# Mutating a minibinder against a thioesterase domain-containing protein

The target is a thioesterase domain-containing protein from Actinomycetes.

Target sequence: MTVAARTLTDQEQRERREWFRARWERGVAFNRRCRIRVTRWDPEGVEITLPYAEALSAHEGVFHGGVISALIDTAGAGAVIAGHDFQQGSRLSTVSMSVQYLAPARGQEAIAYARCVRRGRRLHFADVDVMTDGRICARGQVVVTISGERPGVGEPIEPLTEPFAEE

Starting binder sequence: SLSISELVAIAAAELRAAGRRYMRQRWFGPSLPGSSEEENRRLLREAKAQLDRAQAKYEALLEEKRREEEEES

The predicted pose of the binder on its target:
């Protein structure tokens, strides 16, 4: 089944990327501390990465499952925002997420690949795969609700008051 | 010359790159203008083969490193 969406202009897609980076990559303290980064941004989907650090581990060399879940949540939100017409709202909340941990998340980085597979009136569905060391280690589905008014008339997002946590 | 640990690190980086190429082809490859379904399947098979080779190389180097560590201990 093909998910149909209004085609954003190139400028609009760049604005979605920067909006997402400001609000989710830099604006969420947990994501900032994990060094989550957007590494690909297309209307068809997004690539979001984070590097390994011992502070994020469950066991020697293995990412904590909660960190993998946070990456899935962030990537799902990114996939929904990519290609999203902000005239349909801009305040996103995750309402549910499923995660299947398929293998230990061992490696030097975790990479999430996500795309929006359904855009409903209120609910948007994204599929996410996470890879470490060339192996898919987790899969998830993220359900996001979008509400509020267009950007500029909706709820403002204030920058976090604290600098990035130092390692 | 490179130590076994250095060779393992290089192979790990190559494996990560091959994985990224495979997943990008799998998730984004069909959207290219002018691409056919047959061409996308061919590229995906090619990327998967490269990933499998990188995995096999990495695993072989990890095994060699383990054998060297056992001999030194």
């Amino acid at each position: 089944m093909t998910v149909a969406a209004r085609t954003l202009t190139d400028q609009e897609q760049r604005e979605r990327r920067e909006w997402f980076r400001a609000r989710w990559e830099r604006g969420v303290a947990f994501n900032r501390r994990c060094r989550i980064r957007v590494t690909r941004w297309d209307p068809e989907g997004v690539e979001i990465t984070l590097p390994y650090a011992e502070a994020l581990s469950a066991h020697e060399g293995v990412f904590h499952g909660g960190v993998i879940s946070a990456l899935i949540d962030t990537a799902g939100a990114g996939a929904v925002i990519a290609g999203h017409d902000f005239q349909q709202g801009s305040r996103l909340s995750t309402v549910s997420m499923s995660v299947q941990y398929l293998a230990p998340a061992r490696g030097q980085e975790a990479i999430a690949y996500a795309r929006c597979v359904r855009r409903g009136r209120r609910l948007h569905f994204a599929d996410v795969d996470v890879m470490t060391d060339g192996r898919i280690c987790a899969r998830g589905q993220v359900v996001v609700t979008i509400s509020g008014e267009r950007p500029g008339v909706g709820e403002p997002i204030e920058p976090l008051t604290e600098p990035f946590a130092e390692e | 010359s490179l130590s076994i640990s250095e060779l393992v690190a290089i192979a790990a980086a190559e494996l990560r790159a091959a994985g990224r190429r495979y997943m990008r082809q799998r998730w984004f490859g069909p959207s290219l203008p002018g691409s056919s379904e047959e061409e996308n399947r061919r590229l995906l098979r090619e990327a998967k083969a490269q990933l499998d080779r990188a995995q096999a190389k990495y695993e072989a180097l990890l095994e060699e490193k383990r054998r060297e560590e056992e001999e030194e201990s």

Every structure and effect described here is a computed prediction, and none rests on a binding measurement.

1. What happens with tryptophan in place of Gly19 and asparagine in place of Arg26, both in the binder's first helix? Binding is predicted to diminish sharply, and no reliable complex emerges. Gly19 lies close to the target's Met131 and Gly134, where a large ring may not fit. Arg26 forms a salt bridge with target Asp129 that neutral asparagine cannot keep. Either mutation could be responsible.

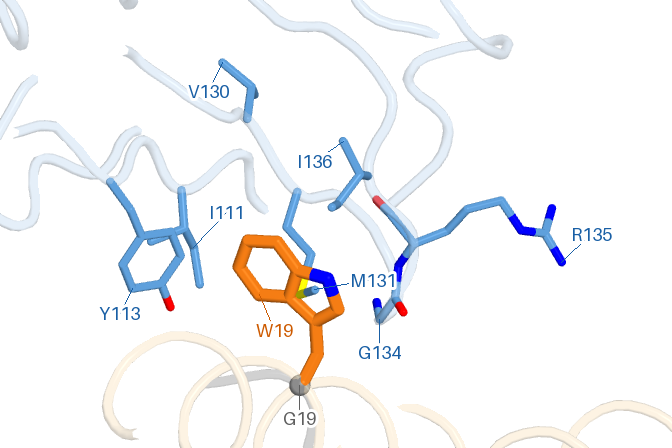
Tryptophan in place of Gly19, overlaid on the template's pose near target Met131 and Gly134, with the old side chain gray, the new one orange and target residues blue. Each close-up shows one of several predicted models, with close polar atoms joined by dashes; the discussion ignores those that don't recur across predictions.

2. How does the binder fare with aspartate in place of Arg20, asparagine in place of Arg24, glutamate in place of Leu51 and methionine in place of Gln55? The mutant is predicted to be severely damaging and has no dependable placement. Both arginines pair with the target's Glu47, and Arg20 also with Glu109, so aspartate probably turns attraction into repulsion. The two second-helix mutations, beside the target's 133–135 stretch, may also contribute.

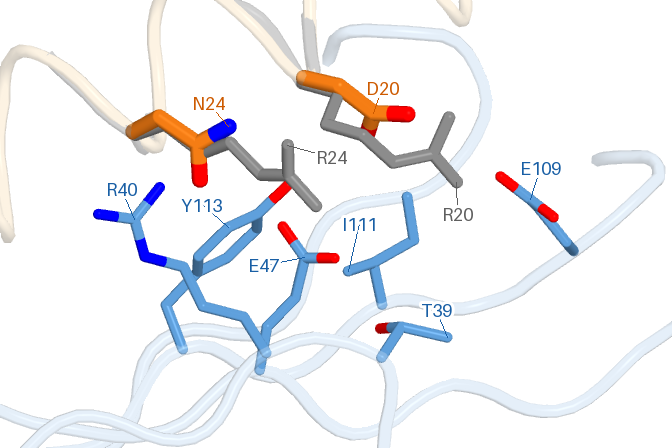
Aspartate in place of Arg20 and asparagine in place of Arg24, overlaid on the template's pose near target Glu47 and Glu109.

3. What follows from tyrosine in place of Trp27 and histidine in place of Leu51? The modelled interface improves, and this mutant becomes the template. Tyr27 keeps a ring against the target's Tyr113, Ala114 and Arg115, while adding hydrogen bonds to the side chain and backbone of Asp129. His51 hydrogen-bonds to the backbone of target Gly134, which leucine only grazed. Both plausibly satisfy polar groups on the target, but their shares cannot be separated.

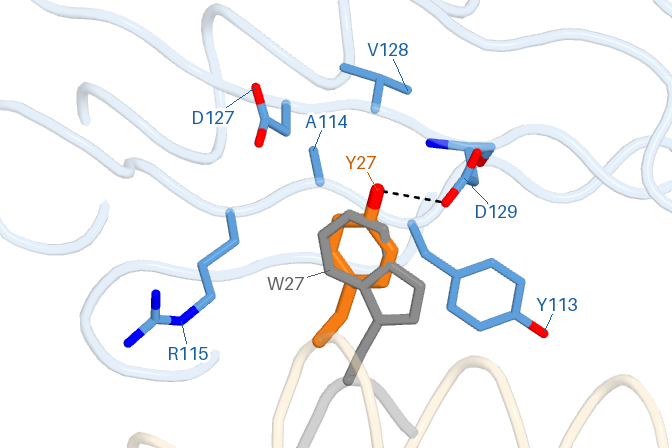
Tyrosine in place of Trp27, with target Tyr113, Ala114, Arg115 and Asp129.

4. What is the effect of phenylalanine in place of Arg24 and valine in place of His51? The pair is expected to hurt. Phe24 rests against the target's Arg40 and removes a like-charge encounter, but gives up the salt bridge to Glu47. Val51 loses the hydrogen bond to target Gly134. The lost polar links appear to outweigh the new packing.

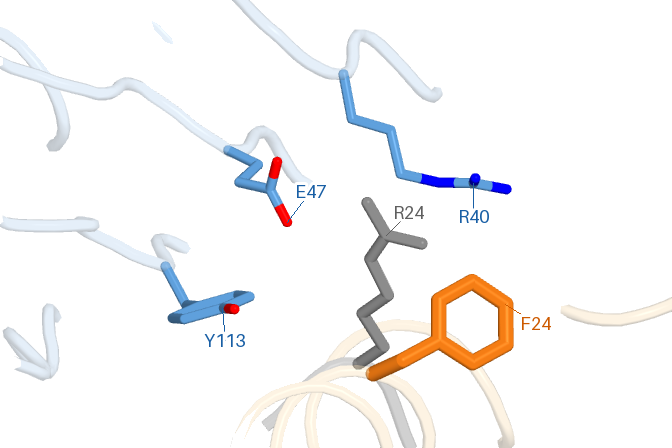
Phenylalanine in place of Arg24, with target Arg40, Glu47 and Tyr113.

5. How does the first helix respond to serine in place of Leu15, asparagine in place of Tyr22, aspartate in place of Tyr27 and leucine in place of Phe28? The modelled interface deteriorates drastically, leaving no trustworthy arrangement. In the template, Leu15 leans on the target's Gly134 and Arg135, Tyr22 brushes Ile136, and Phe28 covers Arg40, Asp42 and Gly45 to Glu47. Much nonpolar surface disappears at once, and Asp27 would probably repel target Asp129.

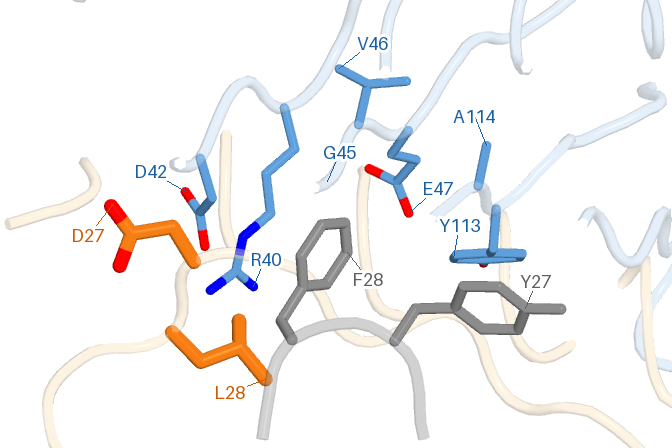
Aspartate in place of Tyr27 and leucine in place of Phe28, overlaid on the template's pose near target Arg40, Val46 and Tyr113.

6. What comes of glutamine in place of Gly19, phenylalanine in place of Met23, arginine in place of Tyr58 and valine in place of Glu59? Together they are predicted to diminish binding greatly. Gln19 and Phe23 both press on the target's Gly134, Phe23 lacks methionine's contact with Asp129, and the binder shifts, pulling its Leu15 and Arg16 off the target. Added bulk may be the cause, since positions 58 and 59 make no lasting contact in either model.

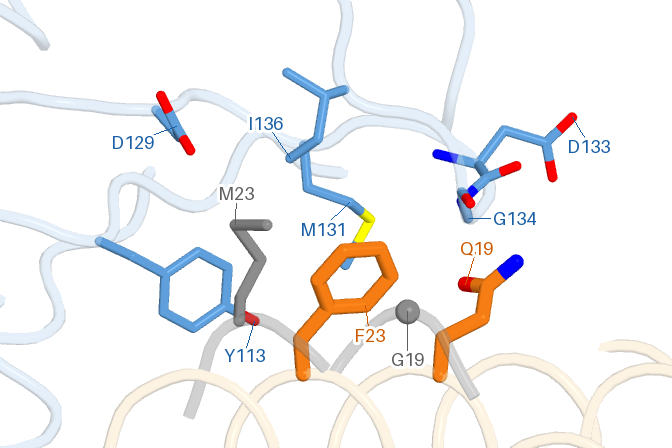
Phenylalanine in place of Met23 and glutamine in place of Gly19, with target Tyr113, Met131, Gly134 and Ile136.

7. What about leucine in place of Met23 and asparagine in place of Gln55? This mutant is predicted to boost binding and becomes the template. Leu23 meets the same target residues as methionine (Tyr113, Asp129, Met131 and Ile136), and Asn55 still only skims Arg135. Binder Arg24 gains contact with target Tyr113. The less flexible leucine may suit this largely hydrophobic patch, although the contacts explain little.

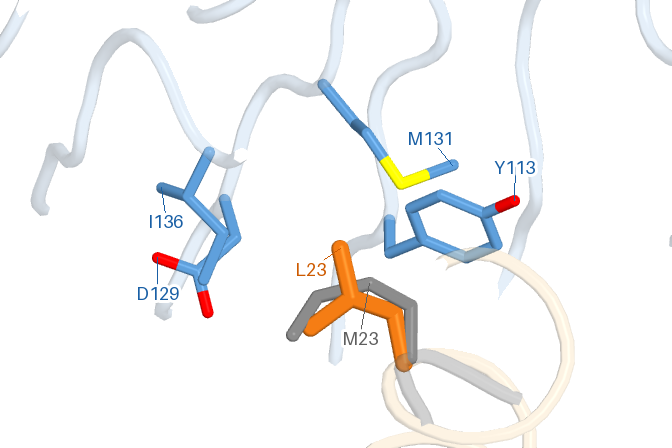
Leucine in place of Met23, with target Tyr113, Asp129, Met131 and Ile136.

8. What results from tyrosine in place of Gly19 and lysine in place of Leu23? They are expected to hurt badly, and the binder finds no convincing position. Lysine would bring a charge against the target's Met131 and Ile136, while tyrosine would crowd the space that glycine leaves beside Gly134.

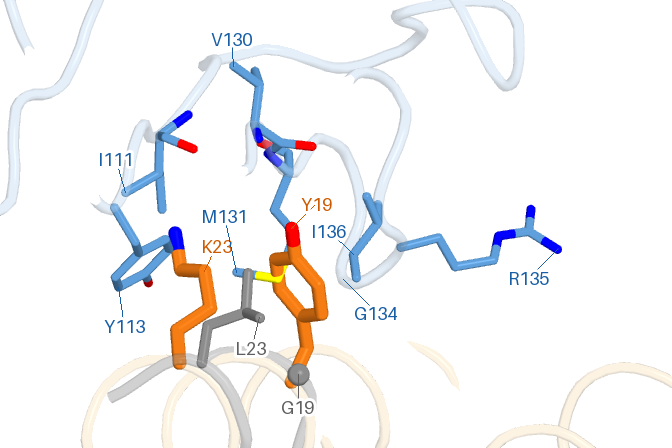
Lysine in place of Leu23 and tyrosine in place of Gly19, overlaid on the template's pose near target Met131, Gly134 and Ile136.

9. Do threonine in place of Ser36 and alanine in place of Glu70 matter? Both are predicted to be tolerated, with no real gain, so the template stays. Neither the loop position nor the second-helix position holds the target, before or after. Binder Tyr27 picks up target Asp127 without evident benefit.

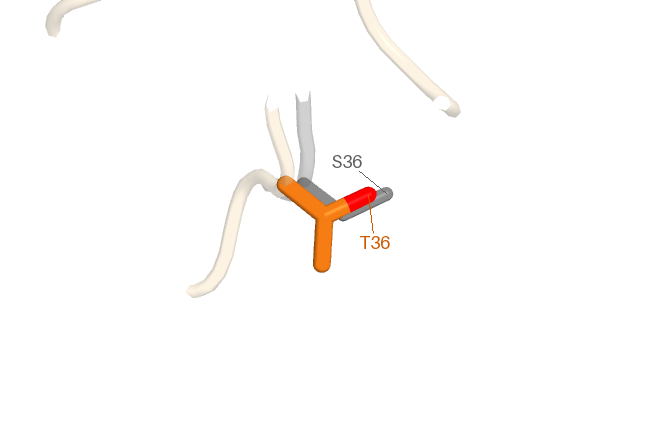
Threonine in place of Ser36, with no target residue near enough to draw.

10. How do glutamate in place of Ala13 and leucine in place of Ser35 affect the complex? The modelled interface is about as good as before, and the template stands. These first-helix and loop residues make no stable target contact, so the new charge and hydrophobic group presumably lack partners.

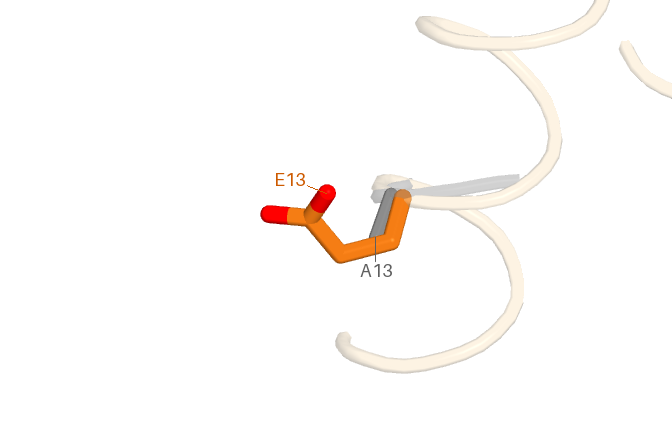
Glutamate in place of Ala13, with no target residue in range.

11. And glutamine in place of Leu7, together with glutamate in place of Ala13? Predicted binding is essentially unchanged, and neither is adopted here. Both sit early in the first helix and do not engage the target.

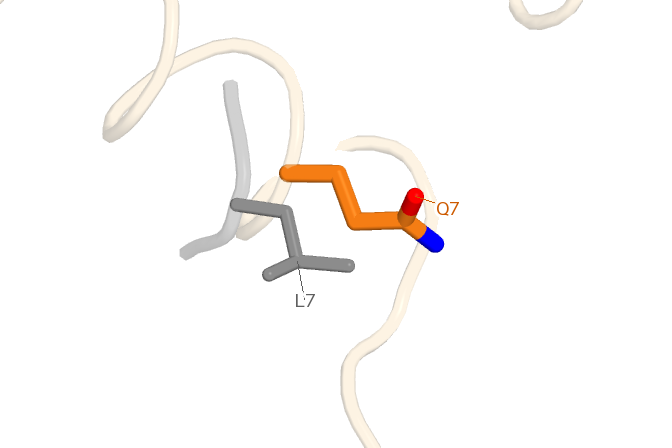
Glutamine in place of Leu7, with no target residue close by.

12. What do glycine in place of Ala12 and alanine in place of Leu62 do? They are expected neither to help nor to hurt, leaving the template as it is. Glycine can loosen a helix, but no cost shows here. Neither position grips the target, although binder Asn55 settles against target Arg135.

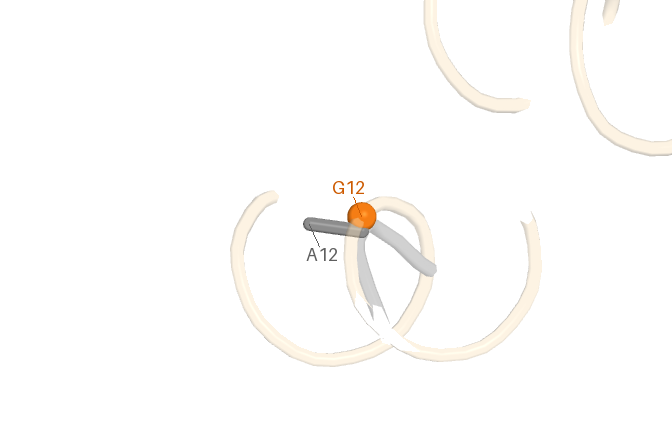
Glycine in place of Ala12, with no neighboring target residue to show.

13. How does the binder take leucine in place of Tyr22 and leucine in place of Arg26? The combination is predicted to be damaging. Leu22 loses tyrosine's light touch on the target's Ile136. Leu26 only grazes target Arg115 and Asp129, and the salt bridge to the latter is gone. That bridge seems worth having despite the like charge of target Arg139 nearby.

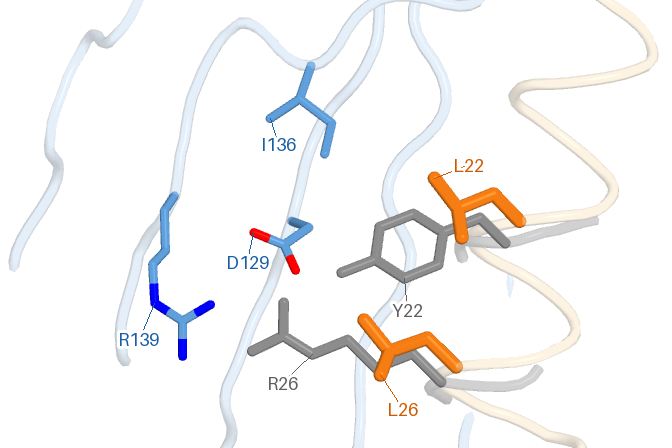
Leucine in place of Arg26 and of Tyr22, with target Asp129, Ile136 and Arg139.

14. What is predicted for phenylalanine in place of Arg16, lysine in place of Leu23, glycine in place of Arg24 and serine in place of Glu59? The modelled interface deteriorates severely, and no credible complex forms. The mutations remove the side chains that pair with the target's Glu47 and Arg135, alter the contact with Asp133 and Gly134, and again put a charge at the hydrophobic patch. No single cause can be assigned.

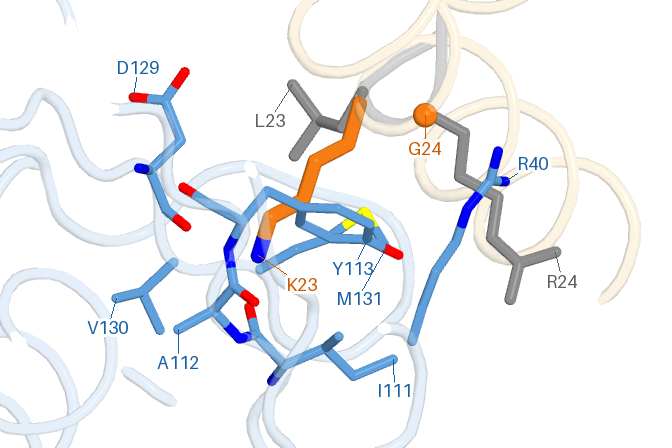
Lysine in place of Leu23 and glycine in place of Arg24, overlaid on the template's pose near target Arg40, Tyr113 and Met131.

15. What happens with glutamate in place of Ala13, threonine in place of Leu32, leucine in place of Ser35 and alanine in place of Leu62? The set is predicted to be advantageous and becomes the template. None of these positions makes lasting target contact, and binder Arg24 even loses target Tyr113, so contacts do not explain the gain. Only Thr32, in the loop, has not appeared in a neutral mutant, but it may depend on the others.

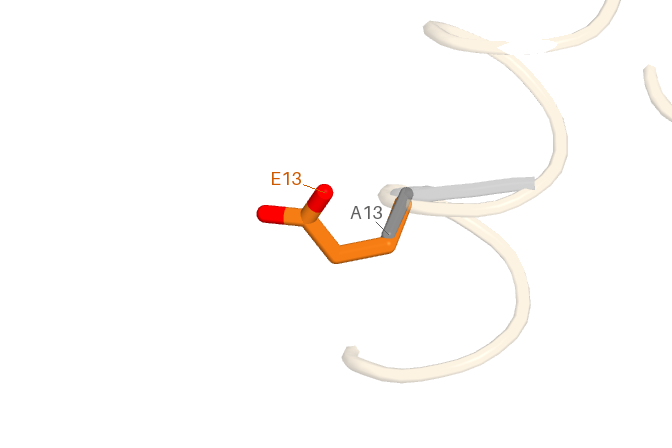
Glutamate in place of Ala13, with no target residue close enough to appear.

16. What follows from leucine in place of Phe28 and leucine in place of Glu59? Binding is predicted to diminish steeply. Leu28 retains the target's Arg40, Gly45 and Val46 but misses Asp42 and Glu47, suggesting that this surface favors a broad ring. Leu59 cannot form the salt bridge to target Arg135, which binder Tyr58 also releases. Both mutations may contribute.

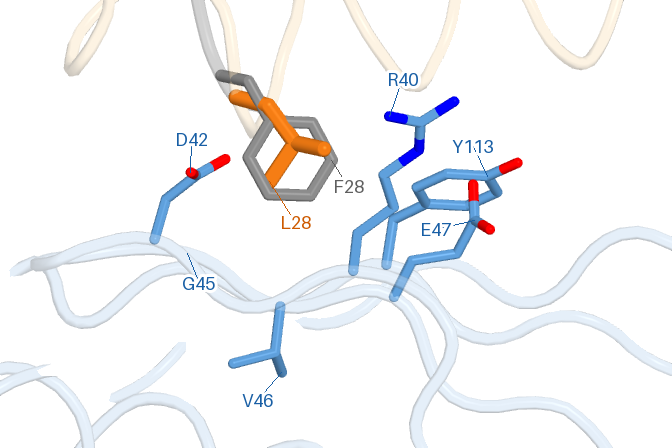
Leucine in place of Phe28, with target Arg40, Asp42, Gly45, Val46 and Glu47.

17. How do glutamine in place of Arg16 and phenylalanine in place of Tyr27 compare with the template? They are predicted to be tolerated, but bring no gain and are not kept. Gln16 retains the target's Asp133 and adds Gly134. Phe27 loses the hydrogen bonds to target Asp129 but keeps the ring contacts and reaches Asp127. The ring therefore seems more important than the hydroxyl, unless Gln16 compensates.

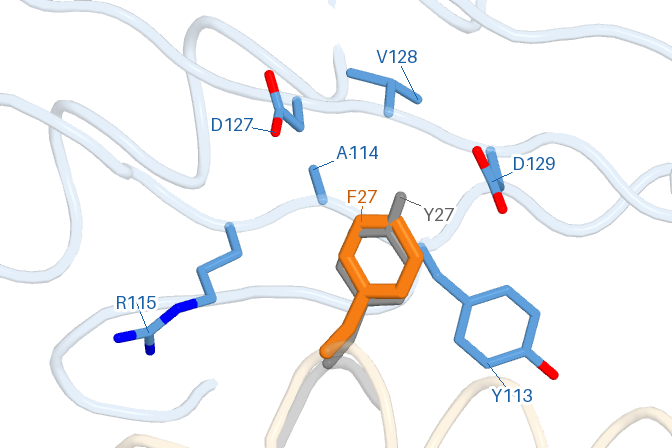
Phenylalanine in place of Tyr27, with target Tyr113, Arg115, Asp127 and Asp129.

18. What is the result of leucine in place of Arg24 and glutamine in place of Arg26? They are expected to hurt greatly. Leu24 lies against the target's Arg40 and Tyr113, and Gln26 just reaches Asp129, but both salt bridges vanish. Binder Arg20 pairs with target Glu47 instead, apparently without making up the loss.

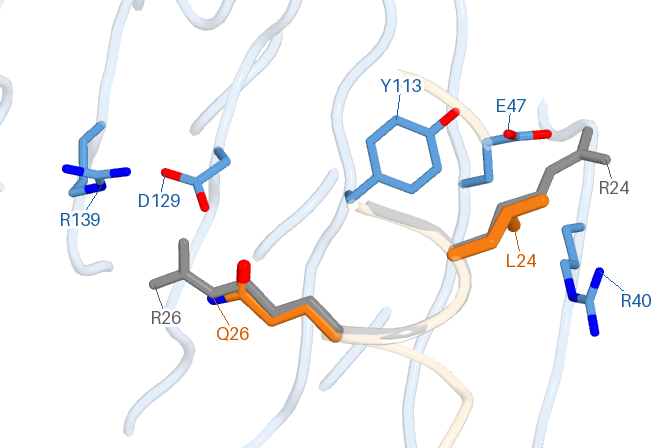
Leucine in place of Arg24 and glutamine in place of Arg26, with target Arg40, Glu47, Tyr113 and Asp129.

The best design is mutant 15, which also carries the mutations of mutants 3 and 7. Its interface is modelled with confidence, and it is predicted to bind far better than the starting binder.

Final binder sequence: SLSISELVAIAAEELRAAGRRYLRQRYFGPSTPGLSEEENRRLLREAKAQHDRANAKYEALAEEKRREEEEES

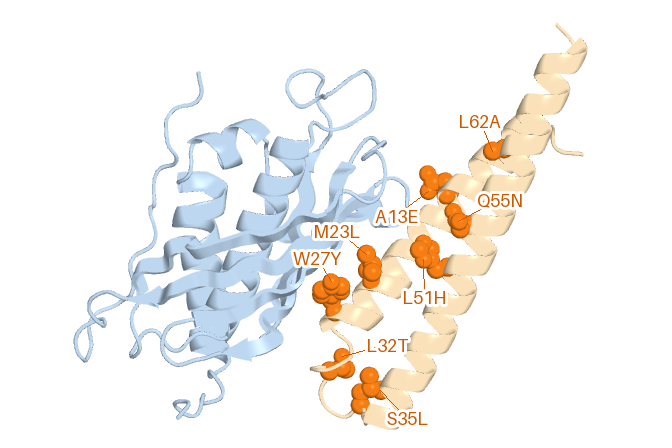
The whole final complex, with the target pale blue, the binder pale orange and side chains that differ from the start as orange spheres.

The predictions favor a binder whose first helix lays hydrophobic side chains across the target's strands. They point to leucine at binder position 23 against target Tyr113, Met131 and Ile136, an aromatic ring at 27 between Tyr113, Arg115 and Asp129, and phenylalanine at 28 over Arg40 and Gly45 to Glu47. Around these, they favor binder Arg24 and Arg26 paired with target Glu47 and Asp129. At the target's 133–135 stretch, the preferred design offers Leu15 for packing, His51 for a backbone hydrogen bond and Glu59 for a salt bridge.

Because mutations always came in groups, these preferences are inferred. The predictions argue against enlarging binder Gly19, putting lysine or phenylalanine at 23, placing acids at 20 or 27, shrinking Phe28, or replacing Arg24 or Arg26 with neutral residues. Positions away from the target appear much more forgiving.